# Changing a minibinder for a lantibiotic ABC transporter ATP-binding protein

Target, a lantibiotic ABC transporter ATP-binding protein from Eubacteriales: MYMEKIVTLKNLCKKYGKQCVLDVTEVEFAKGKIYGIIGPNGAGKTTMFKLLAGLIQPTSGDMTFFEGRKTPQEARKKISFMIENPYLDLGMTAAQNMNMLAILYDAEPKNVEKLLKLVGLGKTGKKKVKNFSLGMKQRLGIAMALLKNPEMIILDEPMNGLDPSGIVSIRKLLENLCVKNKITIVISSHILSELELLADVFYLIQNGKIIDKKRQEELIDGKVNLEKYYMEKMGEE

Starting binder, 76 residues long: STSSILQYLIFFLLRRVYSLYQEWKKTNDEKSKKKFKKALKLLRRFFEDLIERARNSDDDDDDDDEEIRKLFRRFL

The two are predicted to dock like this:
Amino acid sequence: MYMEKIVTLKNLCKKYGKQCVLDVTEVEFAKGKIYGIIGPNGAGKTTMFKLLAGLIQPTSGDMTFFEGRKTPQEARKKISFMIENPYLDLGMTAAQNMNMLAILYDAEPKNVEKLLKLVGLGKTGKKKVKNFSLGMKQRLGIAMALLKNPEMIILDEPMNGLDPSGIVSIRKLLENLCVKNKITIVISSHILSELELLADVFYLIQNGKIIDKKRQEELIDGKVNLEKYYMEKMGEE
Amino acid sequence: STSSILQYLIFFLLRRVYSLYQEWKKTNDEKSKKKFKKALKLLRRFFEDLIERARNSDDDDDDDDEEIRKLFRRFL
Repeated sequence: MYMEKIVTLKNLCKKYGKQCVLDVTEVEFAKGKIYGIIGPNGAGKTTMFKLLAGLIQPTSGDMTFFEGRKTPQEARKKISFMIENPYLDLGMTAAQNMNMLAILYDAEPKNVEKLLKLVGLGKTGKKKVKNFSLGMKQRLGIAMALLKNPEMIILDEPMNGLDPSGIVSIRKLLENLCVKNKITIVISSHILSELELLADVFYLIQNGKIIDKKRQEELIDGKVNLEKYYMEKMGEE
Repeated sequence: STSSILQYLIFFLLRRVYSLYQEWKKTNDEKSKKKFKKALKLLRRFFEDLIERARNSDDDDDDDDEEIRKLFRRFL
């Protein structure tokens, strides 16, 4: 069963001065899966996402998109990035934020209502975003990311700061986006129990390097949970 | 701060382009359509130039370039 690789990273390196913050030999994100990126703070997760987004340039190495069928510029029209907290116009409603962004993307305005319903914001009405909970702001950020009809969404710590019900709600939303909407998801999270429920494949990153890759069925077949696997690979007990 | 000023400018320009879109849809004439399309093209070029400048300042300590990178993450 062949799955198109949306992203392939080969020998991707990023240095700031003499300090190497990322040095990845190989990473692949194939269509139709949820990938979890796990590792300690400062391990290189956000740097890798910024490189994929084109916010910074690599020092060396290669990024290939859609197996070479698309340039990075073309590919980024089909990949959405939620790195850090979403920037929202706090003085506007959810629909107003969506409508303004839809114009920039040439997206059909009729999809705004559908996407807001999809993320659970269908009844916010005239409420301004400044009065949204953090969970509501995260959901609006996801709805905005969906406007350009992406094939992949990359999310950096999207559950951070949410209460338990907000965390579960975001996990279920992301599951639905992958299963029903066929969107590939790459997510970093420090909440390993939630990531275990969500991701199909895990990449472990430490000191800027991918030190292991594990499919979820390999954990199940070995009867090892994600936290135990992480602790064994990091050498922590 | 520079980030606050740039964020304000970006939202102002986006709101302005959106208002031109609304005017075109209200009037449905070619003059309004061309005005909107020109403004949208200029806005997109503006974002592309800012992103390119931020990429090319990788070794720069300039806080403005880092703030530009932060502000554009929503447009990627």

The target's site included a hydrophobic helical stretch (M100, L101, I103, L104, Y105), a loop carrying Y87 between the acids E84 and D89, and another loop around L55.

All structures and outcomes were computed, by comparing predicted interfaces, and none was measured. Each variant was made from the current lead, initially the starting binder, which could not be placed reliably on the target.

## R74->F

In the prediction, R74->F appeared beneficial to binding. The binder gained a defined position, with this helix 3 phenylalanine against the target's Y87, L101 and M144. That nonpolar patch probably suited an aromatic ring better than a charge. The variant became the current lead.

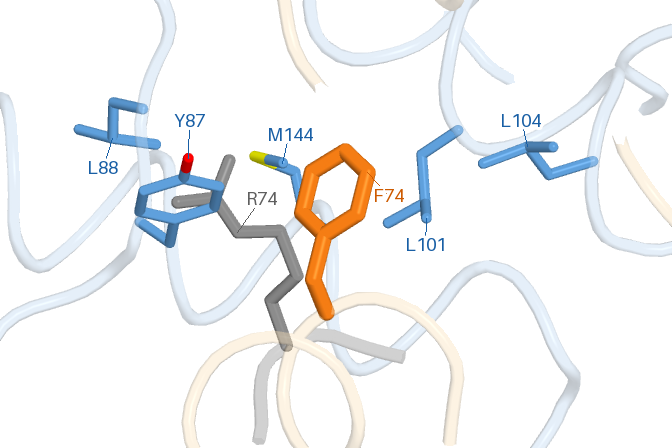
R74->F near target Y87, L101 and M144, with the old side chain gray, the new one orange and target residues blue. Here and below, any dashes link polar atoms that lie close in one sampled model; the description keeps to bonds found in a majority of the models.

## V17->W

The binder was altered by V17->W, and its predicted grip loosened greatly. The valine in helix 1 had only grazed the target's I103. With tryptophan, no reliable placement remained, perhaps because the bulky ring did not fit. Valine stayed.

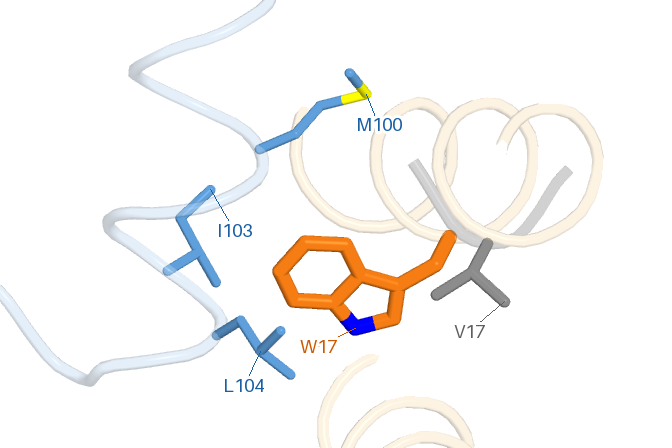
V17->W beside target M100, I103 and L104.

## Q7->L, R55->F, F72->Q and L76->F

For modelled binding, Q7->L, R55->F, F72->Q and L76->F together were harmful. Q7 had rested on target Y87, and R55 had made a backbone hydrogen bond to target Q57, near the like charge of target R76. F72 had brushed target L55, and L76 had contacted target A53 and K148. The binder's position became uncertain, no single change could be blamed, and the set was dropped.

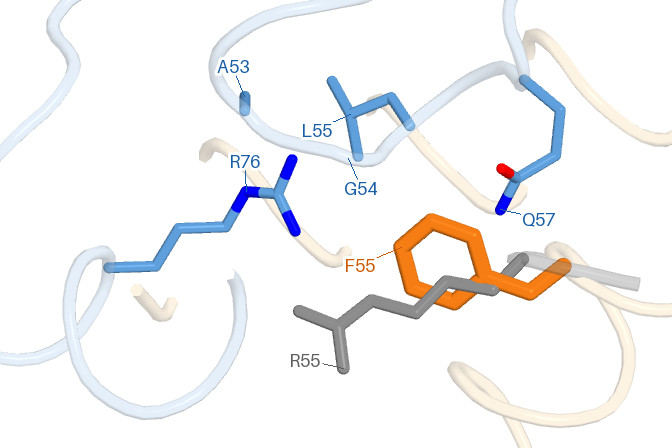
R55->F laid onto the earlier pose, near target Q57 and R76.

## R15->Y and Y21->K

Relative to the current lead, R15->Y with Y21->K made the predicted interaction much weaker. In helix 1, R15 had formed a salt bridge with target D89 and leaned on target M92, while Y21 had covered target I103. Losing either the charge pair or the aromatic contact might explain why this discarded variant had no clear position.

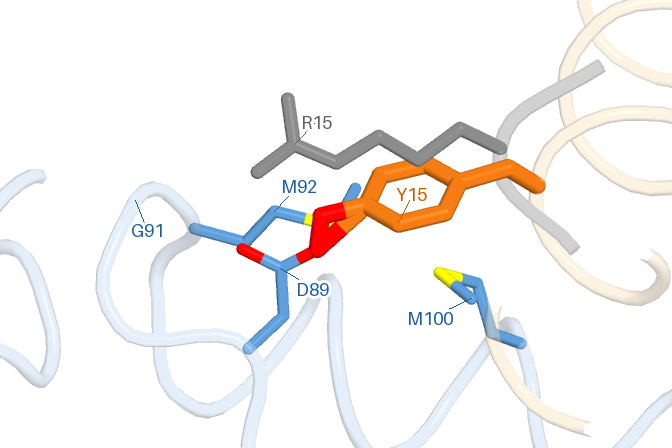
R15->Y near target D89 and M92.

## R15->L and L43->I

R15->L with L43->I appeared highly detrimental to computed binding and was also discarded. Leucine could not replace the salt bridge to target D89, whereas L43, in helix 2, had only skimmed target L104. Placement was again unreliable. Suspicion fell on losing R15, though neither pair isolated it.

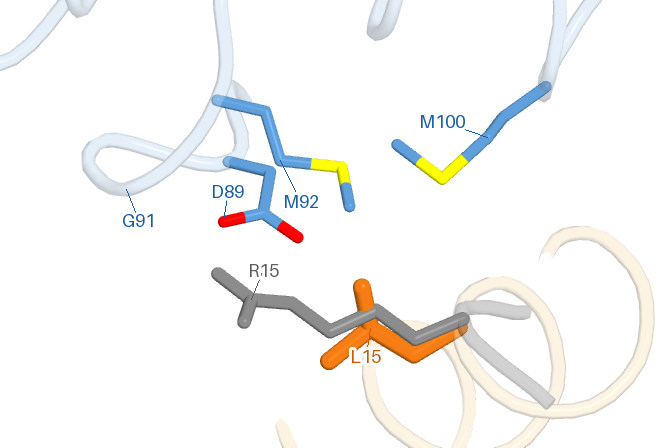
R15->L laid onto the earlier pose, near target D89 and M92.

## L14->E and F36->Y

With L14->E and F36->Y, the binder's modelled grip loosened sharply. L14 had lightly touched target M100, and F36 had lain against target I103, but the variant found no dependable position. A carboxylate beside a hydrophobic surface was a plausible cause, although the added hydroxyl could have contributed. Neither change was kept.

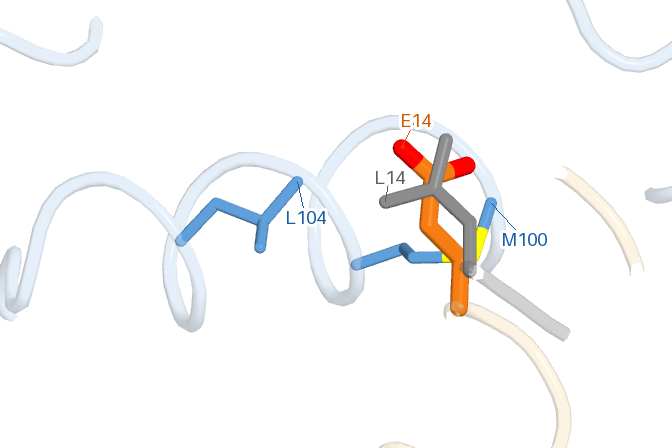
L14->E beside target M100 and L104.

## R73->Q

For predicted binding, R73->Q was beneficial, giving a new lead. Like arginine, this helix 3 glutamine touched target I83 and hydrogen-bonded to its backbone, but it gave up a salt bridge with target E84. Nearby, F74 traded contact with target Y87 for target G141. These contacts did not readily explain the gain.

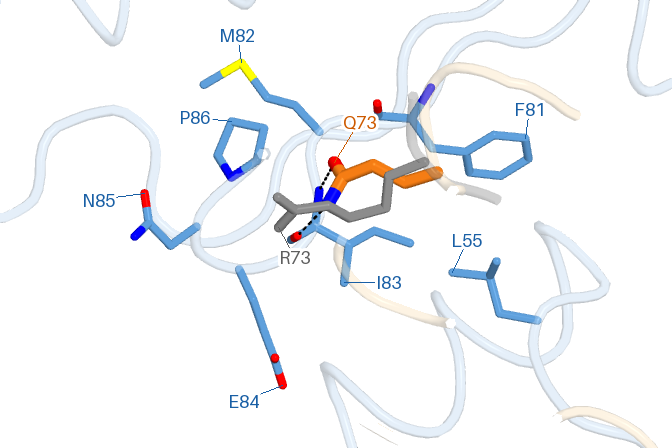
R73->Q beside target I83 and E84.

## L14->M and F72->Q

Compared with the current lead, L14->M with F72->Q made the modelled interaction much stronger, and both were carried forward. M14 lay against target M100 and L104, as leucine had in that lead. F72 had lacked a stable partner, whereas Q72 met target L55 and F81 and hydrogen-bonded to the latter's backbone.

The binder also shifted. Its L43 and F47 settled onto target L104, and Q73 moved its hydrogen bond from the backbone of target I83 to that of Y87. This variant alone could not divide the credit.

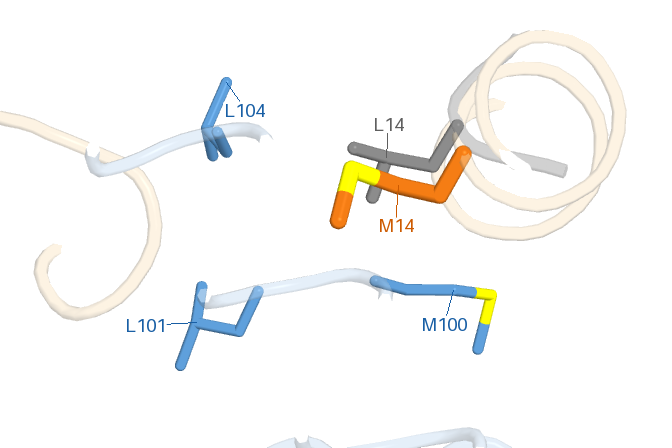
L14->M beside target M100, L101 and L104.

## R55->F, D59->S, D61->S and F75->Y

Together, R55->F, D59->S, D61->S and F75->Y appeared detrimental to predicted binding and were dropped. Position 55 lost its hydrogen bond to the backbone of target G54, while loop positions 59 and 61 had no lasting contact before or after. Residue 75 left target L55 for target Y87, L101 and L104 as the binder shifted, and Q72 lost its partners. The rearrangement may have cost more than the tyrosine's contacts returned.

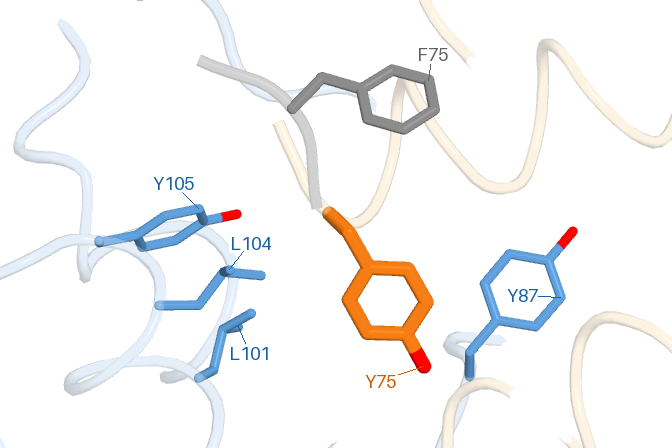
F75->Y near target Y87, L101 and L104, with the old binder laid onto the new pose.

## M14->L

The binder was altered by M14->L alone, and its computed grip loosened greatly. Methionine had nestled against target M100 and L104, but leucine scarcely reached M100, and Q73 lost its hold on target Y87. Methionine therefore mattered in this setting and was retained. Its flexible, unbranched chain probably fitted the surface better.

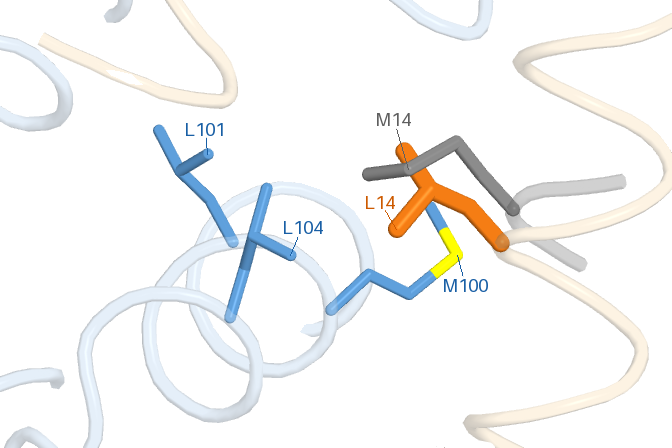
M14->L beside target M100, L101 and L104.

## F47->I, I68->R, K70->I and F75->D

For modelled binding, the combination of F47->I, I68->R, K70->I and F75->D was beneficial, and it became the current lead. I47 and I70 preserved contacts with target L104 and Y87, respectively. Unlike the unengaged isoleucine, R68 reached target L55 and hydrogen-bonded to its backbone. D75 gave up the phenylalanine's contact with that leucine and only grazed target Y105 and K148. Elsewhere, M14 gained target L101. R68 was a plausible contributor, but it was never tested alone.

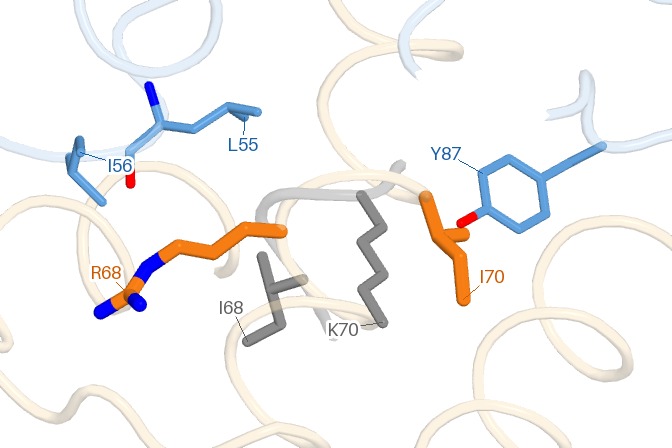
K70->I and I68->R near target L55, I56 and Y87, with the old binder laid onto the new pose.

## Q73->I

Relative to the current lead, Q73->I made the predicted interaction far weaker. Isoleucine still touched target Y87 and kept a main-chain hydrogen bond to target Y105, but its nonpolar side chain could not bond to the Y87 backbone. That bond probably helped seat the binder, since M14 also lost target L101 and F74 lost target Y87. Glutamine stayed.

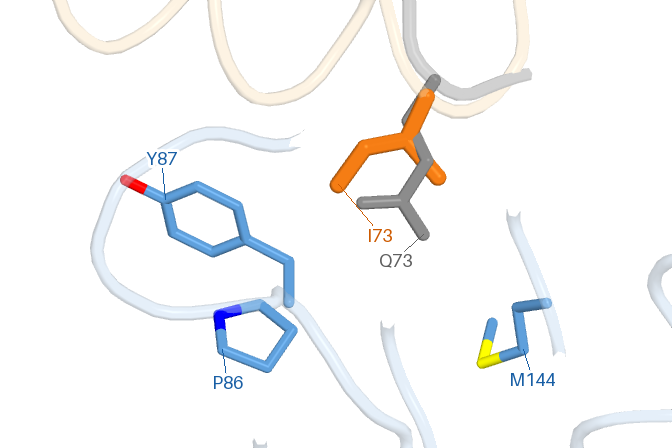
Q73->I near target P86, Y87 and M144.

## R15->I

R15->I appeared detrimental to computed binding and was not kept. Contact with target M92 survived, but the salt bridge to target D89 disappeared. A new one between binder D58 and target K14 evidently did not compensate. In line with the tyrosine and leucine variants, this suggested that positive charge mattered here.

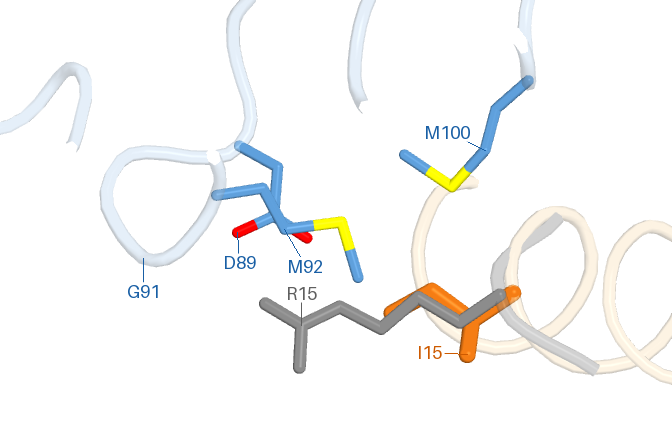
R15->I near target D89 and M92.

## D65->V and L76->F

With D65->V and L76->F, the binder's predicted grip tightened, and both changes were kept. V65 rested against target K50, replacing a salt bridge with nonpolar contact. At the chain's end, leucine had touched target Y105, while phenylalanine spanned both L104 and Y105. Binder D60 also gained a salt bridge with target K14. Broader hydrophobic coverage may have helped, though the two changes were not separated.

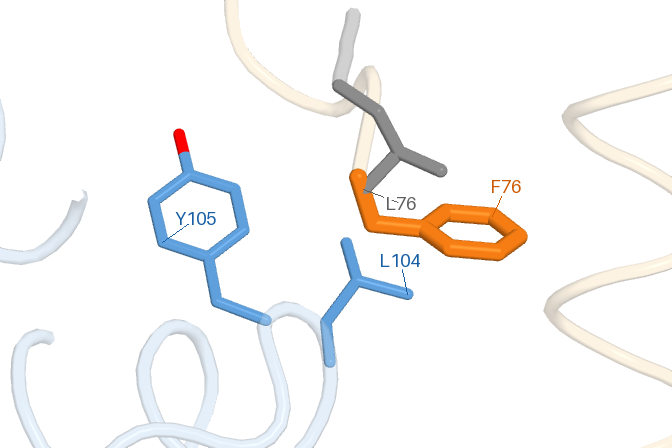
L76->F beside target L104 and Y105.

## F46->Y and R69->Q

For modelled binding, F46->Y with R69->Q was essentially inconsequential, so the current lead stood. Neither ring at position 46 engaged the target steadily. Q69 retained contacts with target L55 and Y87 but lost arginine's salt bridge to target E84 and its hydrogen bonds to the backbone of target I83 and N85. Binder D59 replaced D60 at target K14. The contacts left unexplained why the losses mattered so little.

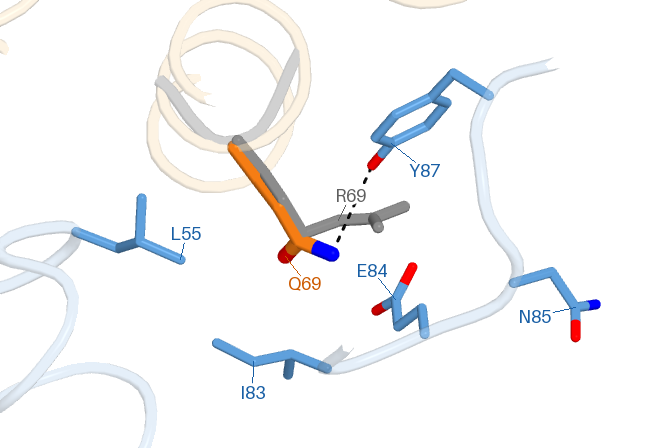
R69->Q near target L55, E84 and Y87.

## The final design

The best design was the variant that added D65->V and L76->F, and it was predicted to bind far better than the start. It also carried L14->M, F47->I, I68->R, K70->I, F72->Q, R73->Q, R74->F and F75->D.

Final binder: STSSILQYLIFFLMRRVYSLYQEWKKTNDEKSKKKFKKALKLLRRFIEDLIERARNSDDDDDDDVEERRILQQFDF

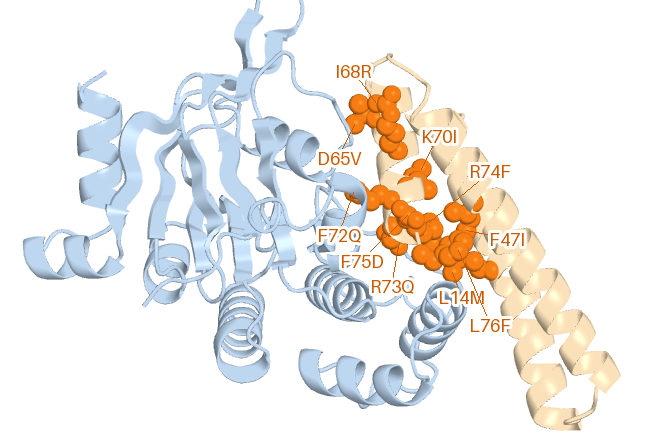
The final complex, with the target pale blue, the binder pale orange and side chains that differ from the start as orange spheres.

## What this target wanted from a binder

The predictions favored nonpolar coverage of the target's Y87 and its M100 to Y105 stretch, supported by specific polar contacts. Single changes gave the clearest evidence: the binder did best with an aromatic phenylalanine at 74, a flexible methionine at 14, a glutamine at 73 bonding to the target's backbone, and an arginine at 15 facing target D89. Glutamine at 72, arginine at 68 and phenylalanine at 76 added contacts, but succeeded only alongside other changes.

The predictions disfavored tryptophan at binder position 17, leucine in place of M14, and nonpolar replacements for R15 or Q73. An acid at 14 was also suspect. Salt bridges had to be judged individually, since those made by binder positions 65, 69 and 73 were lost in variants that did as well or better.